# Fitting an antibody to a YHS domain

A loop cysteine, just after a proline and a valine, marks this site on a YHS domain-containing protein from Streptomyces. The binder is an antibody Fv. Every structure and binding outcome here is a computer prediction, not a measurement.

Target sequence: MSIRRHNHHRHQPAETVTDPVCGTQISKYGATARRETAGALFHFCSARCASAFDGDPARYLHARG

Starting design: VH: QVQLVQSGAEVKKPGSSVKVSCKASGGTYTIERVSWVRQAPGQGLEWMGWINAYHGRTNYAQKFQGRVIITADESSNTAYMELNSLKSEDTAVYYCAKLVMEINILTQKILTYYLDIWGQGTMVTVSS VL: DIVLTQTPLSLPVSLGDQASISCRSSQSLLNSEGSNTLHWYLQKPGQSPKLLIYKASERFSGVPDRFSGSGSGTDFTLKISRVEAEDLGVYFCSQSDLNARFTFGAGTKLELK

Structure prediction before any mutation:
């Protein structure tokens, strides 16, 4: 019997993205909602997360100084 | 100005429990992700666990698994840490801290986590 | 488990000195996104810790530019170009993983000679 282990301490699968609002790991091909802003495409696990992001994108991306 | 305000100092007997509160105040923010860290007198920092208030999921350090319960109440904008079966070595200052998740904007993958805003600390003394 | 080793544990200085603090990790802290997940906190006497540097070299908001962080992988350094009285306290390095689990170094006490 073999046990497959993932070193998730430092590695993230190529097709998986993180919902910037709730932190849920999702497949970018199965995301419920998407938004394009600041030259990037963002994926969300739900319409509710996408709506929260619309209200204050900088809050969830920590991009402002 | 965002602040995390913790409940007051507590003196406890061995075998009892303590529940420390951490209320987010200032501005219009809500609790999202909170980490708990303790510091025994004269010692360094020890991570205990976190809660993600969006789904209520928790993650505990193995040392505290089975003794620590971290919760959040969105309506009061407050996180809680309960430590059960207290021992003298649990005497420490307990901090809550805002857990920041930073993502890579281009790949939408996690870059890192860090603790940007810390509460003032709650001294818990466990003595017989 | 990842172990962070800080040196020195005590660093006596005069005001105006340059200070240098080392943090060495038992495993590489560079993740697949190219980020070093190593952070620095300052705990001033009687206060809670405060974030100074994140991702090895990024100054947190409001942190003076006399603080700089450097290093990658396993070896990291925090430098203070000219120590001021408000810089005295204990400096902790910390690492975080993709599950937001943290460990801390033992701390370096920056104190007056």
């Amino acid at each position: 019997m073999s046990i497959r282990r993932h070193n998730h301490h430092r590695h993230q699968p190529a097709e998986t993205v993180t919902d910037p609002v709730c932190g849920t790991q999702i497949s970018k091909y199965g995301a419920t909602a998407r938004r394009e802003t600041a030259g990037a495409l963002f994926h969300f696990c739900s319409a509710r997360c996408a709506s929260a992001f619309d209200g204050d994108p900088a809050r969830y991306l920590h991009a402002r100084g | 100005q965002v602040q995390l305000v913790q409940s007051g100092a507590e003196v406890k007997k061995p075998g009892s429990s303590v529940k420390v509160s951490c209320k987010a105040s200032g501005g219009t923010y809500t609790i999202e992700r909170v980490s708990w860290v303790r510091q025994a007198p004269g010692q360094g920092l020890e991570w205990m666990g976190w809660i993600n208030a969006y789904h209520g999921r928790t993650n505990y350090a193995q040392k505290f698994q089975g003794r620590v319960i971290i919760t959040a109440d969105e309506s009061s904008n407050t996180a809680y840490m309960e430590l059960n079966s207290l021992k003298s070595e649990d005497t420490a200052v307990y901090y809550c801290a805002k857990l920041v998740m930073e993502i890579n904007i281009l790949t939408q993958k996690i870059l890192t986590y860090y603790l940007d805003i810390w509460g003032q600390g709650t001294m818990v003394t466990v003595s017989s | 488990d990842i172990v962070l080793t800080q040196t020195p544990l005590s660093l006596p200085v005069s005001l105006g000195d340059q200070a240098s603090i080392s943090c060495r990790s038992s495993q590489s802290l560079l993740n697949s996104e190219g980020s070093n997940t190593l952070h620095w906190y300052l705990q001033k006497p009687g206060q809670s810790p405060k974030l100074l540097i994140y991702k090895a070299s990024e100054r947190f908001s409001g942190v003076p530019d006399r603080f700089s962080g450097s290093g990658s992988g396993t070896d990291f350094t925090l430098k203070i170009s000219r120590v001021e009285a408000e810089d005295l306290g204990v400096y902790f390095c910390s690492q975080s993983d993709l599950n937001a689990r943290f460990t801390f170094g033992a701390g370096t006490k920056l104190e007056l000679k």

Numbering runs sequentially along each chain. Binder residues are marked heavy or light; all others belong to the target.

Initially, heavy CDR-H2 meets the cysteine, C22, while CDR-H3 reaches across T18, P20 and F42, and the light chain holds H9 to Q12. Each step is compared with the running best, at first the starting design.

## The cysteine loop and neighbouring strands

Q: Would heavy H55Y + heavy M101H + heavy I110L be preferred over the running best?

A: No, predicted binding is far weaker. Heavy Y55 gives up the histidine's hydrogen bond to T24 and moves against C45 and S46. Heavy H101 gains backbone bonds to P20 and G65 but loses the methionine's contact with T18, while heavy L110 bonds to T18 instead of Q12. The new polar contacts apparently fail to cover the losses.

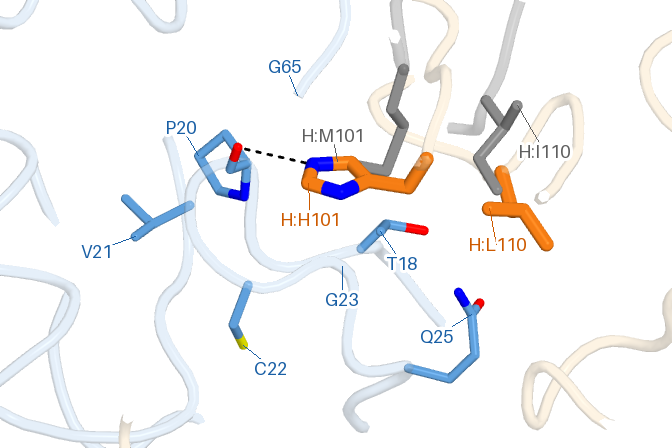
Heavy M101H and heavy I110L near target T18, P20 and G65, with old side chains gray, new ones orange and target residues blue. Dashes in these pictures mark polar contacts in a single prediction; the text goes by what most predictions agree on, which may be fewer bonds.

Q: How does heavy M101F + heavy Q108L + light S28D look for binding?

A: Unremarkable: predicted binding is about the same, so the running best stays. Heavy F101 lies against C22 and G23 and pairs its backbone with G65. Heavy L108 loses the glutamine's bonds to H43 but retains V17, F42 and backbone pairing with T18, suggesting that this position need not be polar. Light D28, like the serine, only grazes R10.

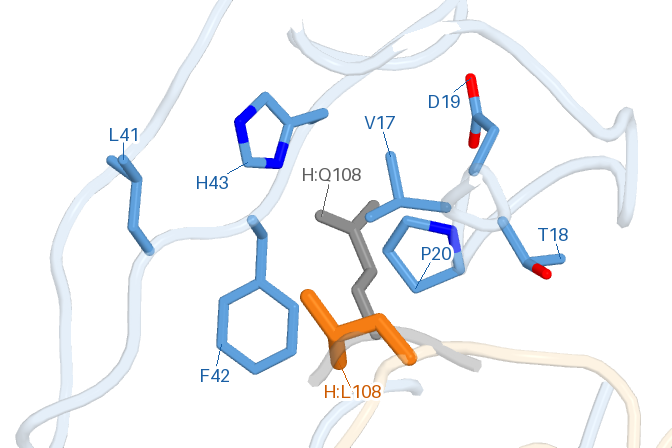
Heavy Q108L beside target V17, T18, F42 and H43.

Q: What consequence does heavy I105L + heavy I110F + light L30Y have?

A: Modelled binding becomes weaker. Heavy L105 leaves F42 for L61, heavy F110 keeps its backbone bond to Q12 but no longer rests on T18, and light Y30 loses a faint contact with R10. The substitutions preserve hydrophobic character, so shape may be the difficulty.

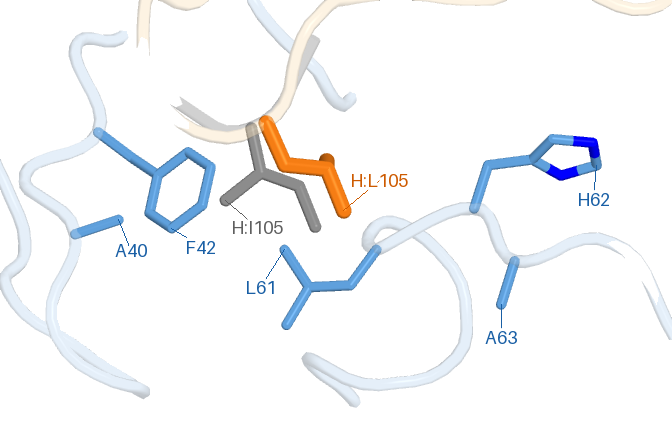
Heavy I105L near target F42 and L61.

## The flanking arginines and the N-terminal stretch

Q: Would heavy E32D + light L29F + light L30W be preferred?

A: No, the running best is predicted to bind better. The shorter heavy D32 still forms the salt bridge with R59. Neither new aromatic residue settles on the target, and light Q95 and light S96 lose their hydrogen bonds to R10. The added bulk may disturb the neighbouring light-chain loops.

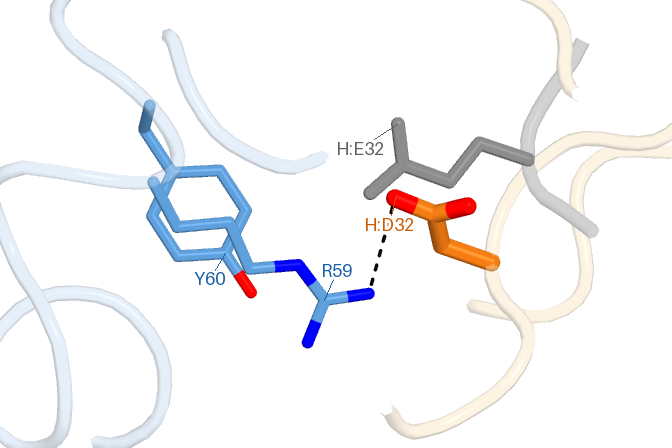
Heavy E32D beside target R59 and Y60.

Q: How does heavy R33Q + light L29Q + light N99D look?

A: Poor; computed binding deteriorates. Heavy R33 donated a hydrogen bond to the V21 backbone, whereas the shorter glutamine only brushes that loop. Light D99 gains a salt bridge with R10, but light Q95 loses its bond there and light Q29 drifts away. An added charge pair does not guarantee a net gain.

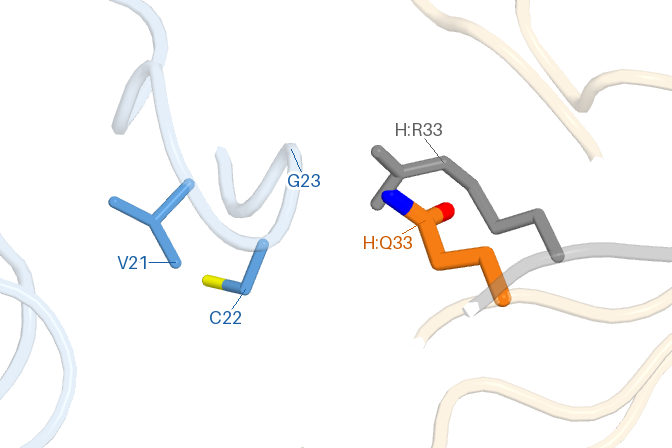
Heavy R33Q next to target V21, C22 and G23.

Q: What does heavy I110Q + light L29F + light L98M do to binding?

A: Predicted binding becomes much weaker, and the pose shifts. Light L98 nestled along H9 to Q12 and paired its backbone with H9; methionine holds none of this. Heavy Q110 still touches T18 but loses its bond to Q12, and light F29 finds no partner. Both chains thus loosen their hold on the N-terminal stretch, a plausible cause.

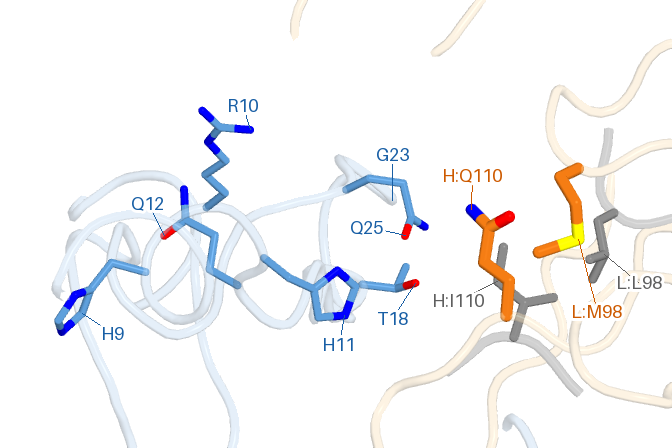
Heavy I110Q and light L98M around target H9 to Q12 and T18.

## Around C22 and the T18 strand

Q: Would heavy Y54F + heavy H55F + light L98N be preferred?

A: No, it is predicted to bind far worse, and no reliable complex emerges. Phenylalanine removes the hydroxyl from heavy Y54, which covered V21 and C22, and cannot reproduce the bond from heavy H55 to T24. Asparagine makes light position 98 polar. Without a dependable structure, these costs cannot be separated.

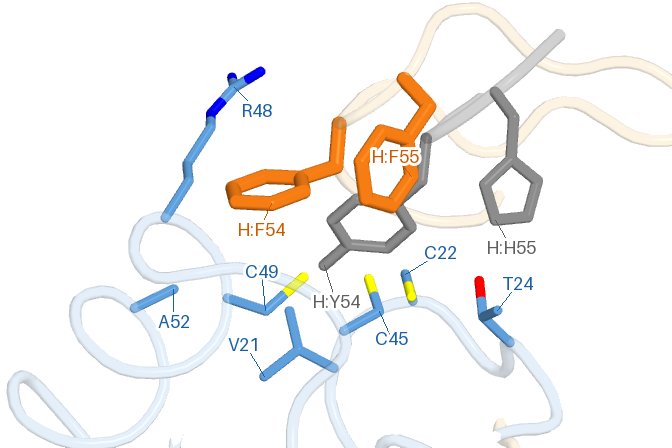
Heavy Y54F and heavy H55F near target V21, C22 and T24.

Q: How does heavy Y54I + heavy Q108Y + light S96Q look?

A: Very poor in the prediction, with the binder's placement uncertain. Heavy position 54 loses its ring over V21 and C22, heavy position 108 acquires a rigid ring by V17 and F42, and light position 96 grows beside R10. Crowding is possible, but there are no trustworthy new contacts to confirm it.

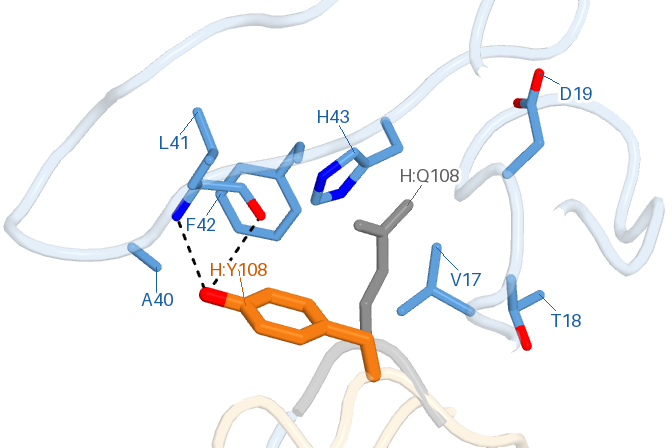
Heavy Q108Y near target V17, T18 and F42.

Q: What consequence does heavy M101F + heavy Q108M + light Q95Y have?

A: Predicted binding becomes stronger, and this becomes the running best. Heavy F101 contacts C22, G23 and G65, pairing its backbone with G65. Heavy M108 gives up H43, retains V17, F42 and the T18 backbone bonds, and adds P20. Light Y95 trades a bond to R10 for contact with H9. Elsewhere, heavy R33 bonds to G65 and heavy E74 pairs with R48.

Step 2 also had heavy F101, without a gain. Flexible methionine may fill the space by P20 better than leucine, although the light-chain substitutions differ too.

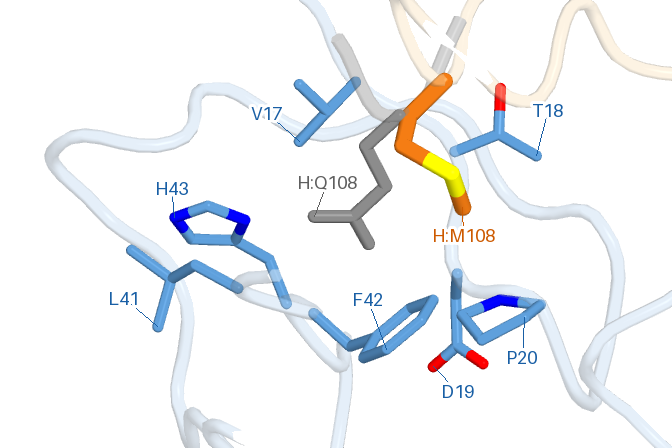
Heavy Q108M among target V17, T18, P20 and F42.

Q: Would heavy Y54F + heavy Y113K + light L29I be preferred?

A: No, modelled binding is far weaker and the binder shifts. Heavy F54 still covers V21 and C22, while heavy K113 and light I29 lose only marginal contacts. These local changes explain little. The larger losses lie elsewhere: heavy R33 and heavy F101 release G65, and heavy H55 releases T24.

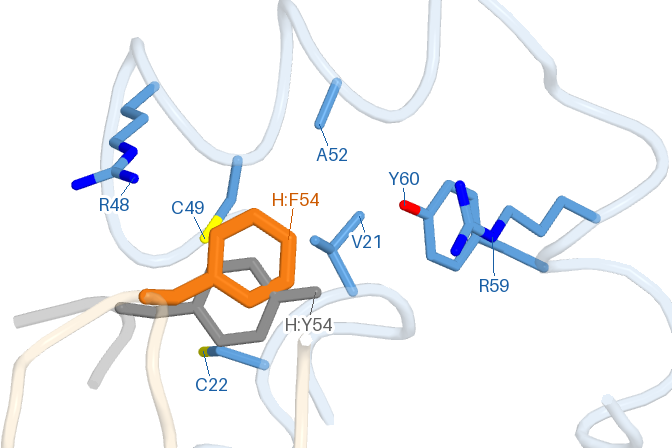
Heavy Y54F near target V21, C22 and R48.

## The C-terminal tail and CDR-H3

Q: How does heavy I103V + heavy Y114T + light Y95H look?

A: Promising: predicted binding improves, and all three substitutions are carried forward. Heavy V103 keeps the isoleucine's contacts with T18 and A63, including backbone pairing with A63. Heavy T114 hydrogen-bonds to R64 as tyrosine did, with less bulk, while light H95 lets go of H9.

The gains appear nearby: heavy F101 reaches T18, heavy E102 meets A63, and heavy Y113 bonds to Q25. Smaller side chains may let CDR-H3 seat more closely, though no substitution is tested alone.

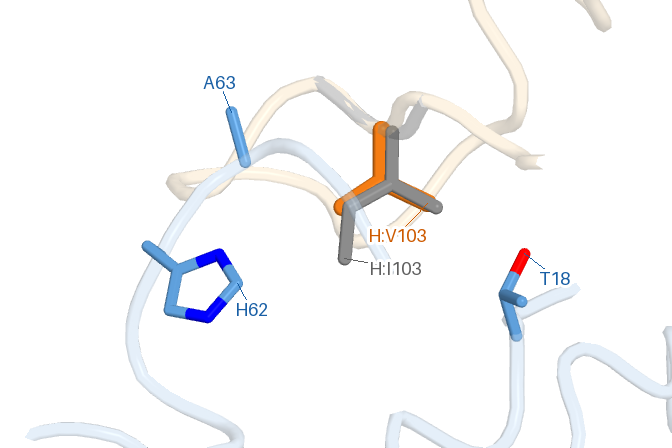
Heavy I103V beside target T18, H62 and A63.

Q: What does heavy L99I + heavy F101R + heavy Y113L do to binding?

A: Computed binding falls sharply, leaving no credible pose. Arginine puts a charge where heavy F101 lay against T18, P20 and G23, a surface with no charged side chain to answer it. Heavy L113 cannot make the tyrosine's bond to Q25. Either could matter; heavy L99 had only skimmed G65.

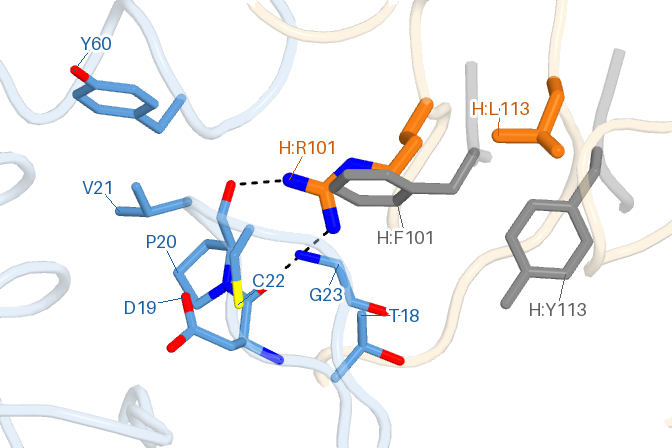
Heavy F101R and heavy Y113L near target T18, P20 and G23.

Q: Would heavy V100S + heavy E102P + light L30Y be preferred?

A: No, predicted binding is far worse and the arrangement is unresolved. Heavy V100 rested against R64, and heavy E102 formed a salt bridge with it. Serine offers less nonpolar surface, while proline removes the charge and constrains the backbone, probably undermining the hold on the tail. Light L30 was peripheral to R10.

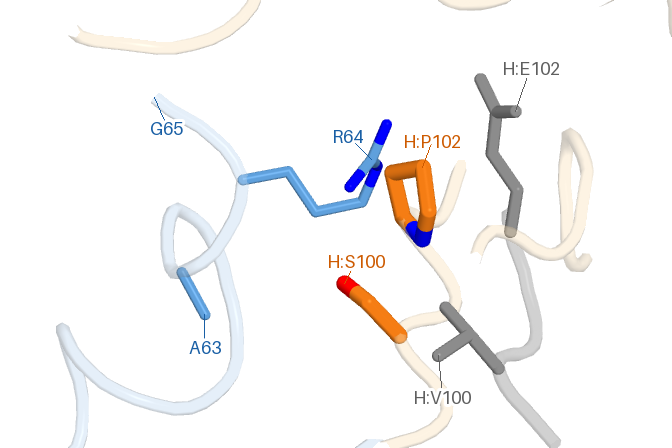
Heavy E102P and heavy V100S beside target A63, R64 and G65.

Q: How does heavy M108W + heavy D116Q + light L98Q look?

A: Poor; modelled binding deteriorates greatly. Heavy W108 keeps T18, P20 and F42 but loses V17. Neutral heavy Q116 forfeits the aspartate's salt bridge to R64, although light Y54 gains a hydrogen bond there. Light Q98 retains its backbone bond to Q25 but loses the leucine's contacts along H9 to Q12. Any of these losses could contribute.

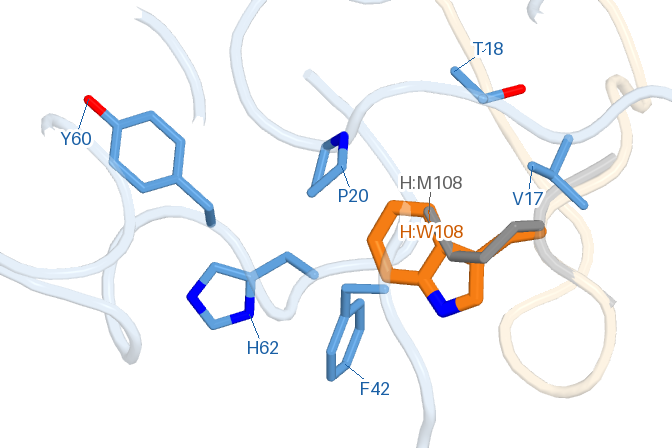
Heavy M108W among target V17, T18, P20 and F42.

Q: What consequence does heavy F101L + light S28A + light S32I have?

A: Predicted binding becomes much weaker. Heavy L101 only grazes the surface the phenyl ring covered and loses the G65 pairing. Light A28 drops a backbone bond to H9, and light I32 loses the serine's bonds to the R10 backbone. Two separate parts of the interface loosen together.

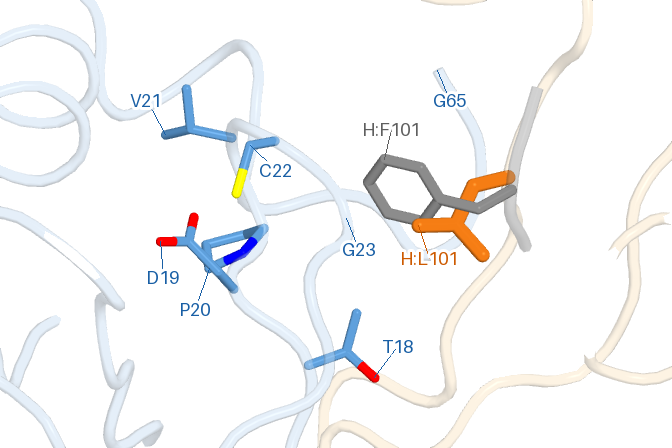
Heavy F101L near target T18, P20, G23 and G65.

Q: Would heavy F101W + heavy I105V + light L98H be preferred?

A: No, the running best is predicted to bind better. Heavy W101 moves toward V21 and C22, abandoning T18, P20 and G65, perhaps because its double ring is too large. Heavy V105 gains contact with H62 and A63, but light H98 loses the H9 to Q12 stretch and only brushes Q25.

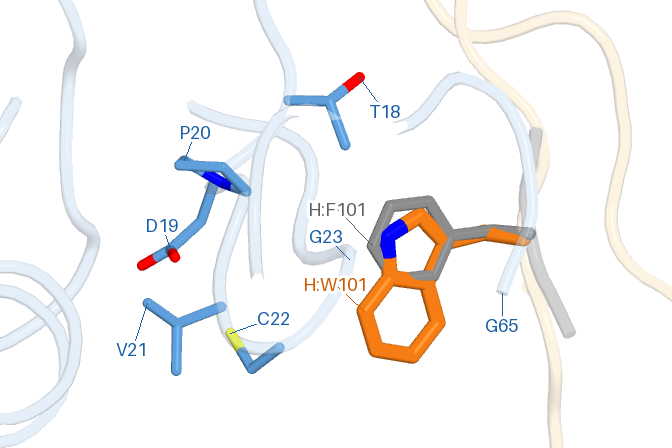
Heavy F101W near target P20, V21, C22 and G65.

## What the target wants

The best design comes from step 11. It carries heavy M101F + heavy I103V + heavy Q108M + heavy Y114T + light Q95H, has a confidently modelled interface, and is predicted to bind better than the start.

Its sequence: VH: QVQLVQSGAEVKKPGSSVKVSCKASGGTYTIERVSWVRQAPGQGLEWMGWINAYHGRTNYAQKFQGRVIITADESSNTAYMELNSLKSEDTAVYYCAKLVFEVNILTMKILTYTLDIWGQGTMVTVSS VL: DIVLTQTPLSLPVSLGDQASISCRSSQSLLNSEGSNTLHWYLQKPGQSPKLLIYKASERFSGVPDRFSGSGSGTDFTLKISRVEAEDLGVYFCSHSDLNARFTFGAGTKLELK

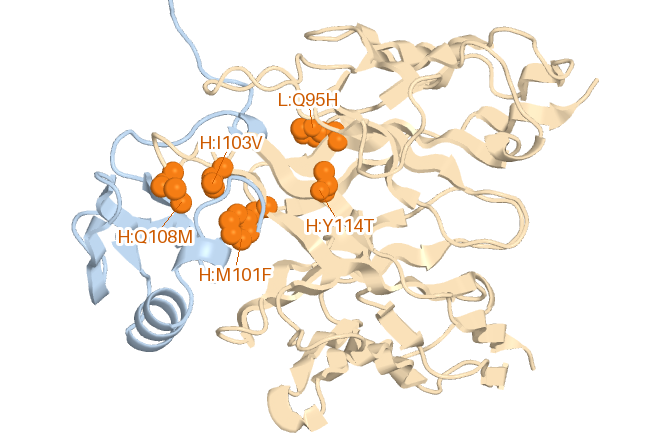
The whole final complex, with the target pale blue, the binder pale orange and side chains that differ from the start as orange spheres.

Because substitutions came in groups, individual preferences are inferences. At the centre, the predictions favor phenylalanine at heavy 101 over T18, P20 and G23, flexible methionine at heavy 108 against V17, P20 and F42, and compact valine at heavy 103. These positions also pair their backbones with G65, T18 and A63, respectively.

Around them, the predictions favor acidic partners for arginines: heavy E102 and heavy D116 for R64, heavy E32 for R59, and heavy E74 for R48. The cysteine loop suits the ring of heavy Y54, with hydrogen bonds from heavy R33, heavy N52 and heavy H55 to it and the adjoining T24. The N-terminal stretch suits small, polar light S32 and branched, nonpolar light L98; every variant replacing that leucine fares worse.

The predictions argue against large rings at heavy 108, charge or a different size at heavy 101, added bulk at light 29 and 30, and stripping the acids from around R64.